The starting design is a nanobody modelled against a molybdenum cofactor carrier.

Target sequence: MAVIKIISGGQTGIDQLALKVARELGIETGGVTPKGFLTEDGPAPWLADYGLIDDSSPNYPPRTRRNVVDSDATVWFGSTDSSGFKLTKNCCVSAKKPFVANPNAIELENWIKNFQVNVLNVAGNRASKLSSVGKYQAQNALTLALIN

Starting nanobody: QVQLVESGGGVVQPGRSLRLSCAASGSVSSIYSMGWYRQAPGKQRELVASILVATGRTNYADSVKGRFTISRDNSKNTMYLQMNSLKPEDTAVYYCYAISEENLYTPLTDSTMYWGQGTQVTVSS

Computed backbone of the complex, before any changes:
């Protein structure tokens, strides 16, 4: 079994990185954004071309919960001391779905296989909080785990 | 806490079959997924098959697809691995594992998974 779909919330940073990596690898994309395709940089209607739909709420928590519920498991990349991290992890705990933060490629690949993840929700820091090193590490982990 | 006991290993000729069992006890209602790893001498441990308890969905390593079948009897809290068309390359110690709900939110490591003690499978040419 392999990941057949990558979903995210469409936010700048990790969310959009995941969509672009998935597209490069030929993996279907999707997910839910806040109403109006809202991001830190304002509306991003181009996310519809990646299969994302917007939620009825303009707030982030409802779409974060939907993406967790609509996936088999969630991976987080970035700092773990943010409200976004806490919200995402709490959604996973409430939904009783696997959650892992900052895995390397081998750890991510094994985690995907052990939990039979077909639809992977990718979450993490928005662009304004994401370092160049953090971005590279996330891109590397996703690319290498998803090729296999 | 979860305890796992494997059985069913042995020595067989190529092309034959074996059925491994993994009996779970303790906090069995908390088990989220189970499966089998194997480790041949001098090799890294590899995932062979896994099953999600709630849905029964399964996954297999490419090297065993079509030959091995994982299943679970919920009434006995026992997982099975039916191994058909065995090859010398299948020779290994087979370990059952379990992942409980409390470990869904941390990295998977030997300490966050429950393990059996292993059962030897030898396929002699």

Residues are numbered sequentially along each chain, not by an antibody scheme. The binder's CDR2 gathers around target Gln116, with binder Arg57 forming a salt bridge to target Asp72. Binder Tyr37 and Tyr97 hydrogen-bond to target Asn114. CDR1 and CDR3 meet over target Pro98 and Phe115, and the CDR3 backbone pairs with a target strand at Phe99. Every structure and outcome here is a computed prediction, and none comes from an assay.

## Variant 1

Binder Ile51 changes to Thr, Asn59 to Phe, Ile99 to Trp and Tyr105 to Glu. On the target, Ile51 grazes Gln116, Asn59 meets Met1 and Gln116, Ile99 touches Phe115, and Tyr105 rests on Cys92 and Val93. With these changes, the binder is predicted to bind far less tightly. No reliable pose emerges, so the cause is unclear. The starting design remains the parent sequence.

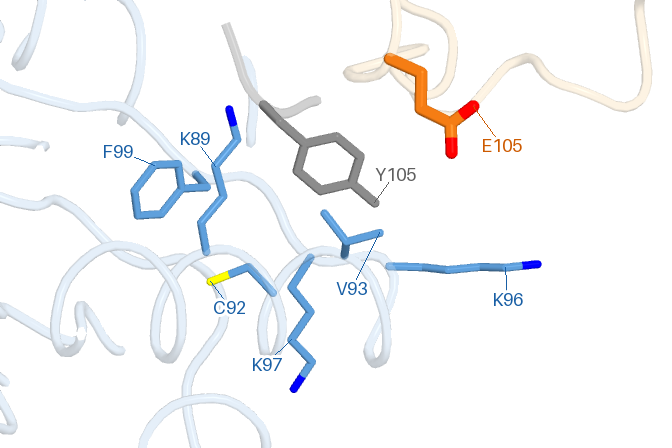
Tyr105 to Glu, overlaid on the parent pose near target Cys92 and Val93, with the old side chain gray, the new one orange and target residues blue. Here and below, any dashes link polar atoms that lie close in one sampled model; the text counts only contacts that most of the models share.

## Variant 2

Thr58, whose backbone hydrogen-bonds to target Gln116, changes to Leu. Leu104, lying on target Pro98 and Phe115, changes to Ile. For this pair, predicted binding is higher. Leu58 only skims the target, while Ile104 keeps the old contacts and adds target Lys97. Binder Pro107 also settles against target Val100. The beta-branched isoleucine may suit this strand-like stretch, though neither change is tested alone. Both enter the parent sequence.

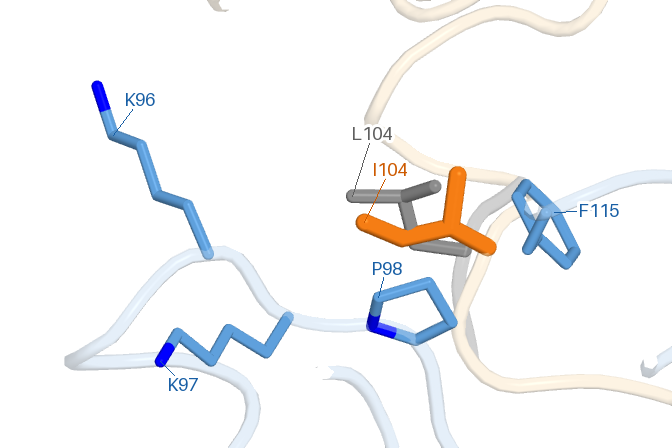
Leu104 to Ile beside target Lys96, Lys97, Pro98 and Phe115.

## Variant 3

Ser33 changes to Ala, Leu58 to Ile, Asn59 to Trp and Pro107 to Ile. Ser33 grazes target Phe115, Leu58 and Asn59 lie by target Met1 and Gln116, and Pro107 touches target Val100. The modelled interaction benefits. Ala33 now packs against target Phe115, the backbones of Ile58 and Trp59 bond to target Gln116, Trp59 reaches target Lys113, and Ile107 adds target Glu107. Fuller nonpolar packing probably helps, but the credit cannot be divided. All four changes join the parent sequence.

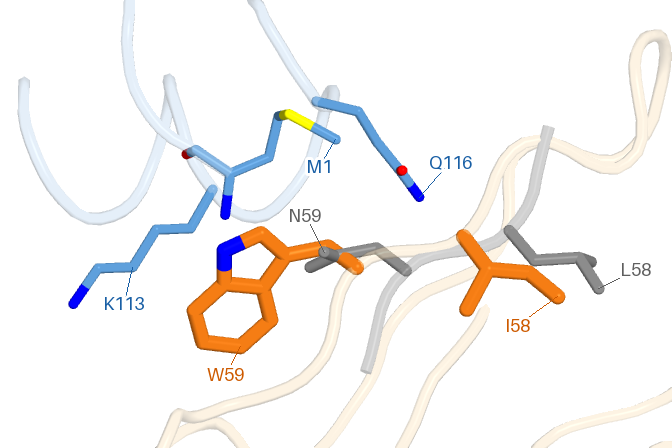
Asn59 to Trp and Leu58 to Ile beside target Met1, Lys113 and Gln116.

## Variant 4

Tyr97, which touches and hydrogen-bonds to target Asn114, changes to Gln. Thr106, paired through its backbone with target Phe99, changes to Leu. With both, the binder is expected to bind much less tightly. Leu106 keeps the backbone bond, but Gln97 finds no lasting partner and binder Ile107 leaves target Val100. Glutamine may be too short to replace the tyrosine. The parent sequence stands.

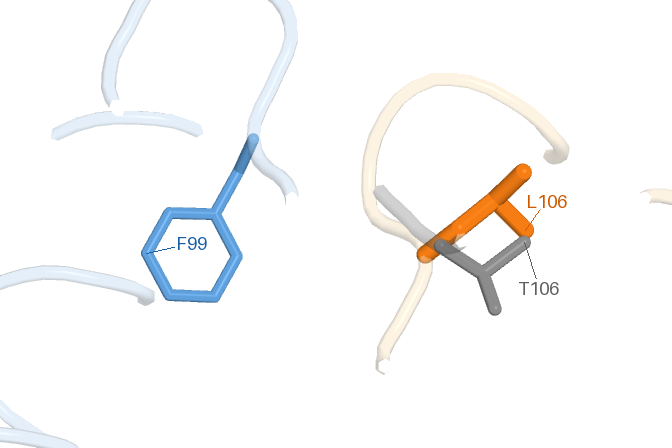
Thr106 to Leu beside target Phe99.

## Variant 5

Ala33 changes to Val, Leu52 to Phe, Tyr97 to Arg and Ile107 to Glu. The first three cover the target stretch from Asn114 to Gln116, and Ile107 lies on target Val100 and Glu107. For this set, computed binding is far lower, and it is dropped. The binder has no dependable placement. Crowding around target Phe115 and repulsion between the new glutamate and the target's Glu107 are both plausible.

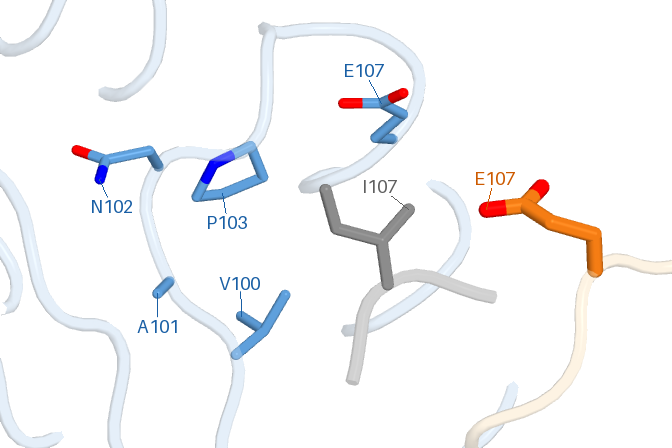
Ile107 to Glu, overlaid on the parent pose near target Val100 and Glu107.

## Variant 6

Ile104, on target Pro98 and Phe115, returns to Leu, and Ile107, on target Val100 and Glu107, returns to Pro. The predicted interaction suffers. Leu104 makes the same contacts as isoleucine, whereas Pro107 only brushes target Val100. Lost packing at binder position 107 is the likelier cause, although the changes are not separated. Both isoleucines stay.

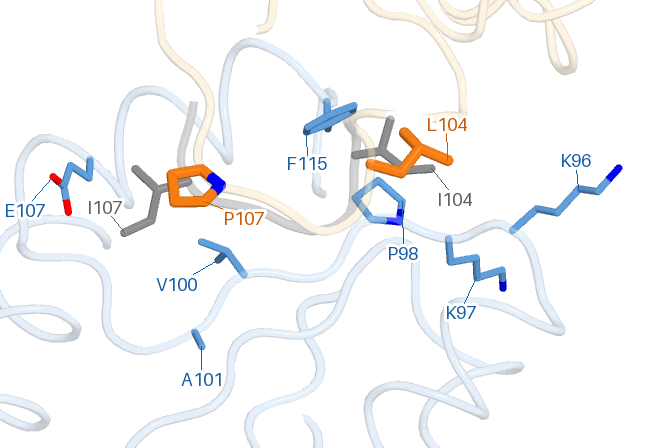
Ile104 to Leu and Ile107 to Pro near target Pro98, Val100, Glu107 and Phe115.

## Variant 7

Ala33 changes to Val and Ile99 to Phe. Both old residues touch target Phe115, and Ile99 also meets target Asn114. With this pair, the binder appears in the model to bind far less tightly. The new residues keep those partners, but binder Ser50, Leu52 and Arg57 each lose contact they had along target Lys113 to Gln116. The added bulk may prop CDR2 away. Neither change is kept.

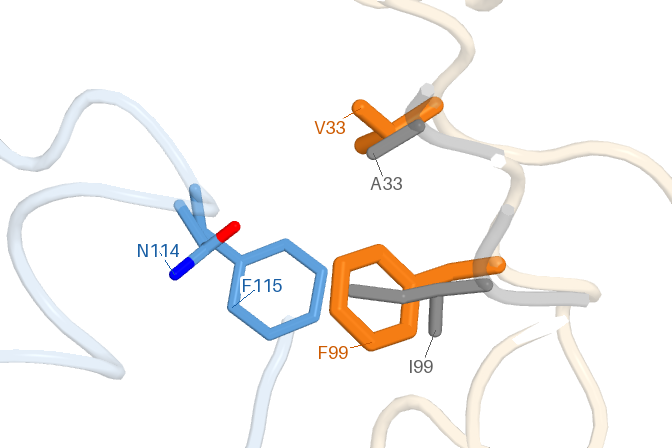
Ile99 to Phe and Ala33 to Val beside target Asn114 and Phe115.

## Variant 8

Leu52, against target Phe115 and Gln116, changes to Tyr. Arg57, which bonds to target Asp72, Gln116 and Asn118, changes to Lys. For these changes, predicted binding is much lower. Tyr52 gains hydrogen bonds to the target backbone, but Lys57 lacks the salt bridge to target Asp72 and binder Trp59 leaves target Lys113. Positive charge alone may not replace arginine's reach and branched tip, though the larger tyrosine could also be responsible. The parent sequence is unchanged.

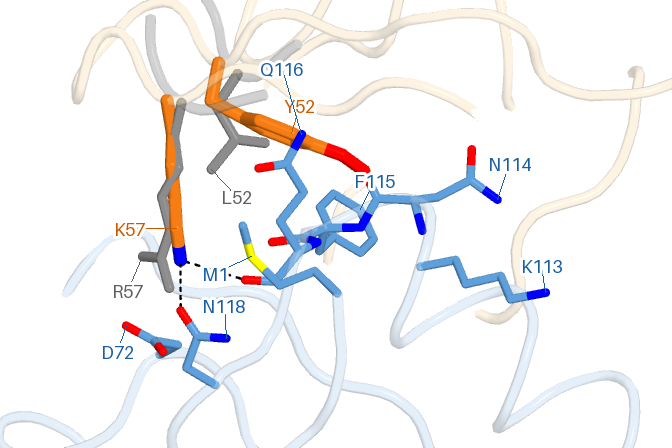
Arg57 to Lys and Leu52 to Tyr near target Asp72, Phe115, Gln116 and Asn118.

## Variant 9

Ile58 returns to Thr, Trp59 to Asn, Ile104 to Leu and Ile107 to Pro. The first pair sits at target Gln116, and the second along target Pro98 to Val100. The computed interaction weakens. Thr58 and Asn59 lack the backbone bonds to target Gln116, and binder Thr106 no longer pairs with target Phe99. The parent's side chains may therefore help position its backbone, and they are retained.

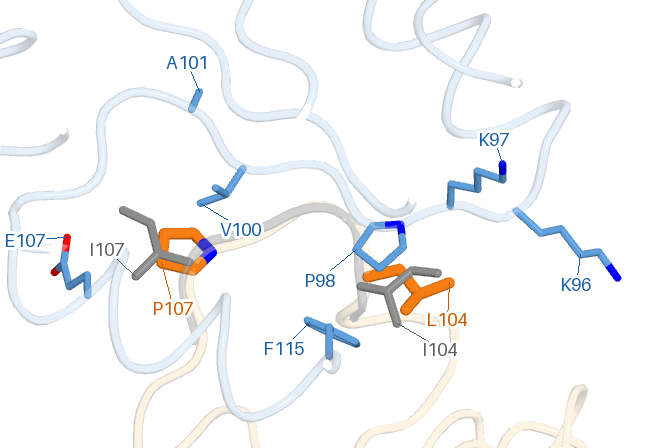
Ile104 to Leu and Ile107 to Pro beside target Lys97, Pro98, Val100 and Glu107.

## Variant 10

Tyr97 changes to Gly, Ile104 to Arg, Tyr105 to Trp and Ile107 to Arg. Their target partners include Asn114, Pro98, Val93 and Val100, respectively. With these changes, the binder is predicted to hold the target much more loosely. Arg107 forms a salt bridge with target Glu107, and Arg104 and Trp105 bond to the target backbone. However, Gly97 makes no steady contact and CDR2 loses some of its grip. The new polar bonds apparently cannot offset losses around target Asn114 and Phe115. None is carried forward.

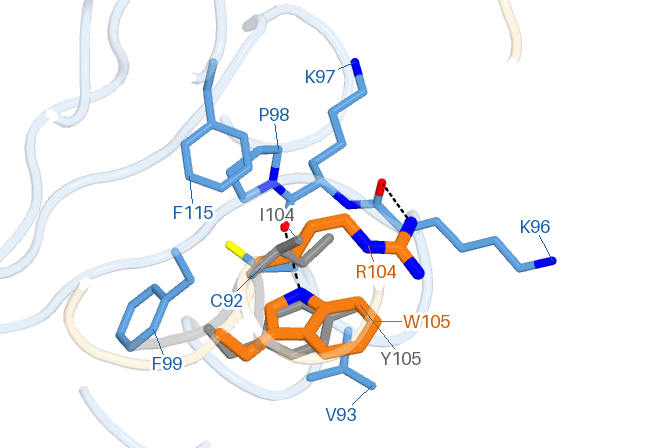
Ile104 to Arg and Tyr105 to Trp near target Val93, Lys96, Lys97 and Pro98.

## Variant 11

Ser50, hydrogen-bonded to target Gln116 and the backbone of target Lys113, changes to Trp. Ile99, on target Asn114 and Phe115, changes to Phe. For this pair, expected binding falls sharply. The model finds no convincing arrangement, perhaps because the large rings do not fit where the surfaces already meet closely. The parent sequence stays.

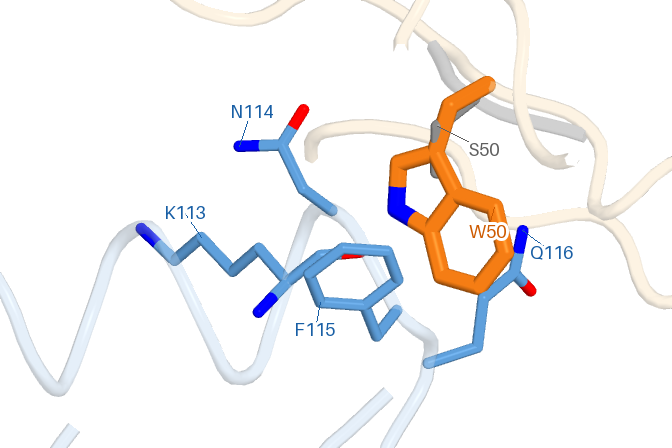
Ser50 to Trp, overlaid on the parent pose near target Lys113 to Gln116.

## Variant 12

Ser50, with its bonds to target Lys113 and Gln116, changes to Phe. Leu108, spanning target Trp111, Asn114 and Phe115, changes to Val. The modelled interaction suffers greatly. Phe50 packs against the target but forms none of serine's hydrogen bonds, and Val108 reaches only target Phe115. Binder Leu47, Leu52 and Arg57 also lose packing. This suggests too much bulk at one position and too little at the other. Both are discarded.

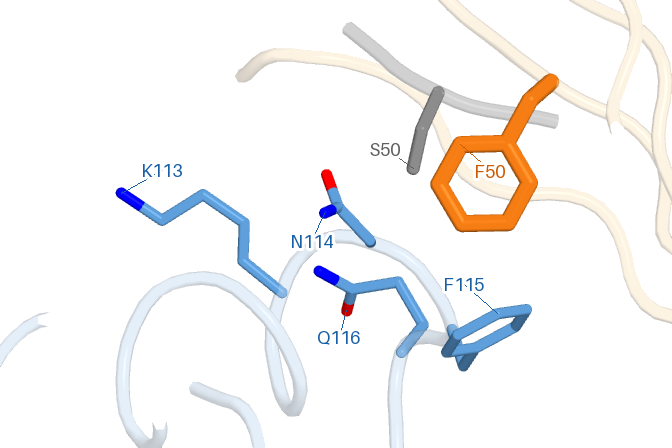
Ser50 to Phe beside target Lys113, Asn114, Phe115 and Gln116.

## Variant 13

Leu52 changes to Met, Ile58 to Val, Ile104 to Thr and Tyr105 to Trp. The first two contact target Gln116, Ile104 covers target Pro98 and Phe115, and Tyr105 lies on target Val93 and Phe99. With this set, the binder is computed to bind far less tightly. The pose is too uncertain for contacts to explain why, and the parent sequence is kept.

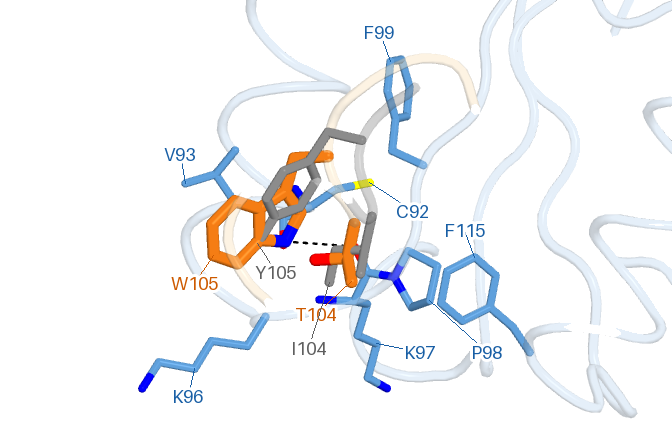
Tyr105 to Trp and Ile104 to Thr near target Val93, Pro98, Phe99 and Phe115.

## Variant 14

Ile58 changes to Tyr, Ile99 to Asn, Tyr105 to Val and Leu108 to Val. Ile58 bonds to target Gln116, Ile99 and Leu108 share target Asn114 and Phe115, and Tyr105 covers target Val93 and Phe99. For these changes, predicted binding is far lower, and none is adopted. No trustworthy pose results, possibly because CDR3 gives up so much nonpolar surface.

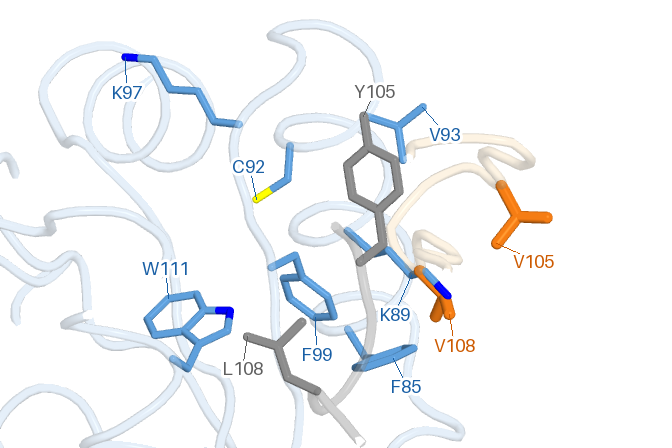
Tyr105 to Val and Leu108 to Val, overlaid on the parent pose near target Val93, Phe99 and Trp111.

## Variant 15

Ile99, against target Asn114 and Phe115, changes to Ala. Tyr105, against target Val93 and Phe99, changes to Ile. The predicted interaction deteriorates markedly. The binder cannot be placed with confidence. Both replacements are nonpolar but smaller, so size and shape probably matter at one or both sites. The parent sequence carries on.

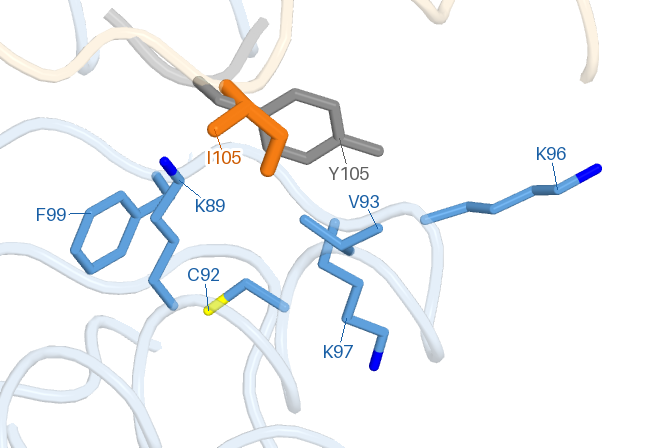
Tyr105 to Ile near target Cys92, Val93 and Phe99.

## Variant 16

Ile58, whose backbone bonds to target Gln116, changes to Phe, and Tyr105, on target Val93 and Phe99, changes to Asn. With both, the binder is expected to bind far less tightly. It shifts on the target: Phe58 grazes target Ile147, Asn105 has no stable partner, and binder Ser50 loses its backbone bond to target Gln116. Either change could drive the movement, and neither is kept.

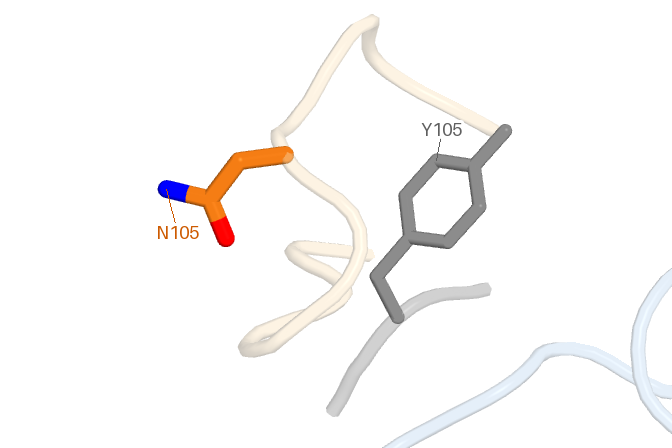
Tyr105 to Asn, with the parent binder overlaid on the new pose and no target residue near enough to draw.

## Variant 17

Tyr97, bonded to target Asn114, changes to Asn, and Tyr105, over target Val93 and Phe99, changes to Val. For this pair, modelled binding is much lower. Val105 retains both partners and adds target Lys89, but Asn97 has no lasting contact, and binder Ile107 lifts off target Val100 and Glu107. As with Gln and Gly at binder position 97, lost reach to target Asn114 is a likely contributor. The parent sequence stands.

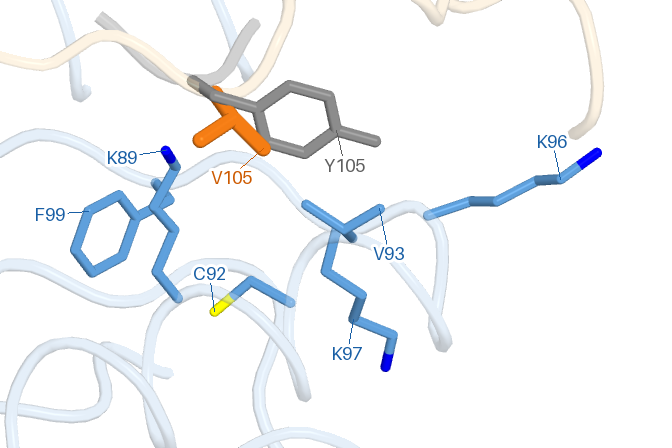
Tyr105 to Val beside target Lys89, Val93 and Phe99.

## The final design and what the target wants

The best design is variant 3, which is predicted to bind far better than the start, with a confidently modelled interface. It carries Ser33 to Ala, Thr58 to Ile, Asn59 to Trp, Leu104 to Ile and Pro107 to Ile.

Final sequence: QVQLVESGGGVVQPGRSLRLSCAASGSVSSIYAMGWYRQAPGKQRELVASILVATGRIWYADSVKGRFTISRDNSKNTMYLQMNSLKPEDTAVYYCYAISEENIYTILTDSTMYWGQGTQVTVSS

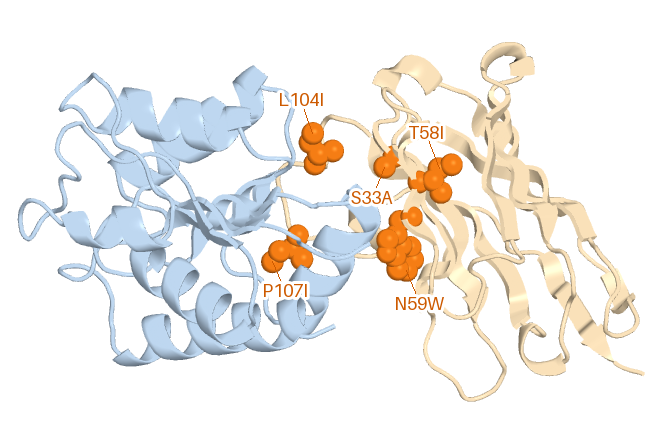
The final complex, with the target pale blue, the binder pale orange and side chains that differ from the start as orange spheres.

The predictions favor a close fit around target Lys113 to Gln116, together with backbone pairing at target Phe99. Every variant combines changes, so preferences at single positions are inferences. Target Phe115 appears to want snug nonpolar packing, supplied by a small Ala33 and aliphatic Leu52, Ile99, Ile104 and Leu108 on the binder. Its polar neighbors want partners of suitable length: binder Tyr97 for target Asn114, a small Ser50 for target Lys113 and Gln116, and Arg57 for target Asp72. Toward the edges, the predictions favor binder Ile58 and Trp59 by target Gln116, Tyr105 over target Val93 and Phe99, and Ile107 on target Val100.

They disfavor designs that add bulk at binder positions 33, 50, 52 or 99, shrink Ile99 or Leu108, or replace Arg57, Tyr97 or Tyr105. New hydrogen bonds or a new salt bridge do not improve predicted binding in the variants where that central fit loosens.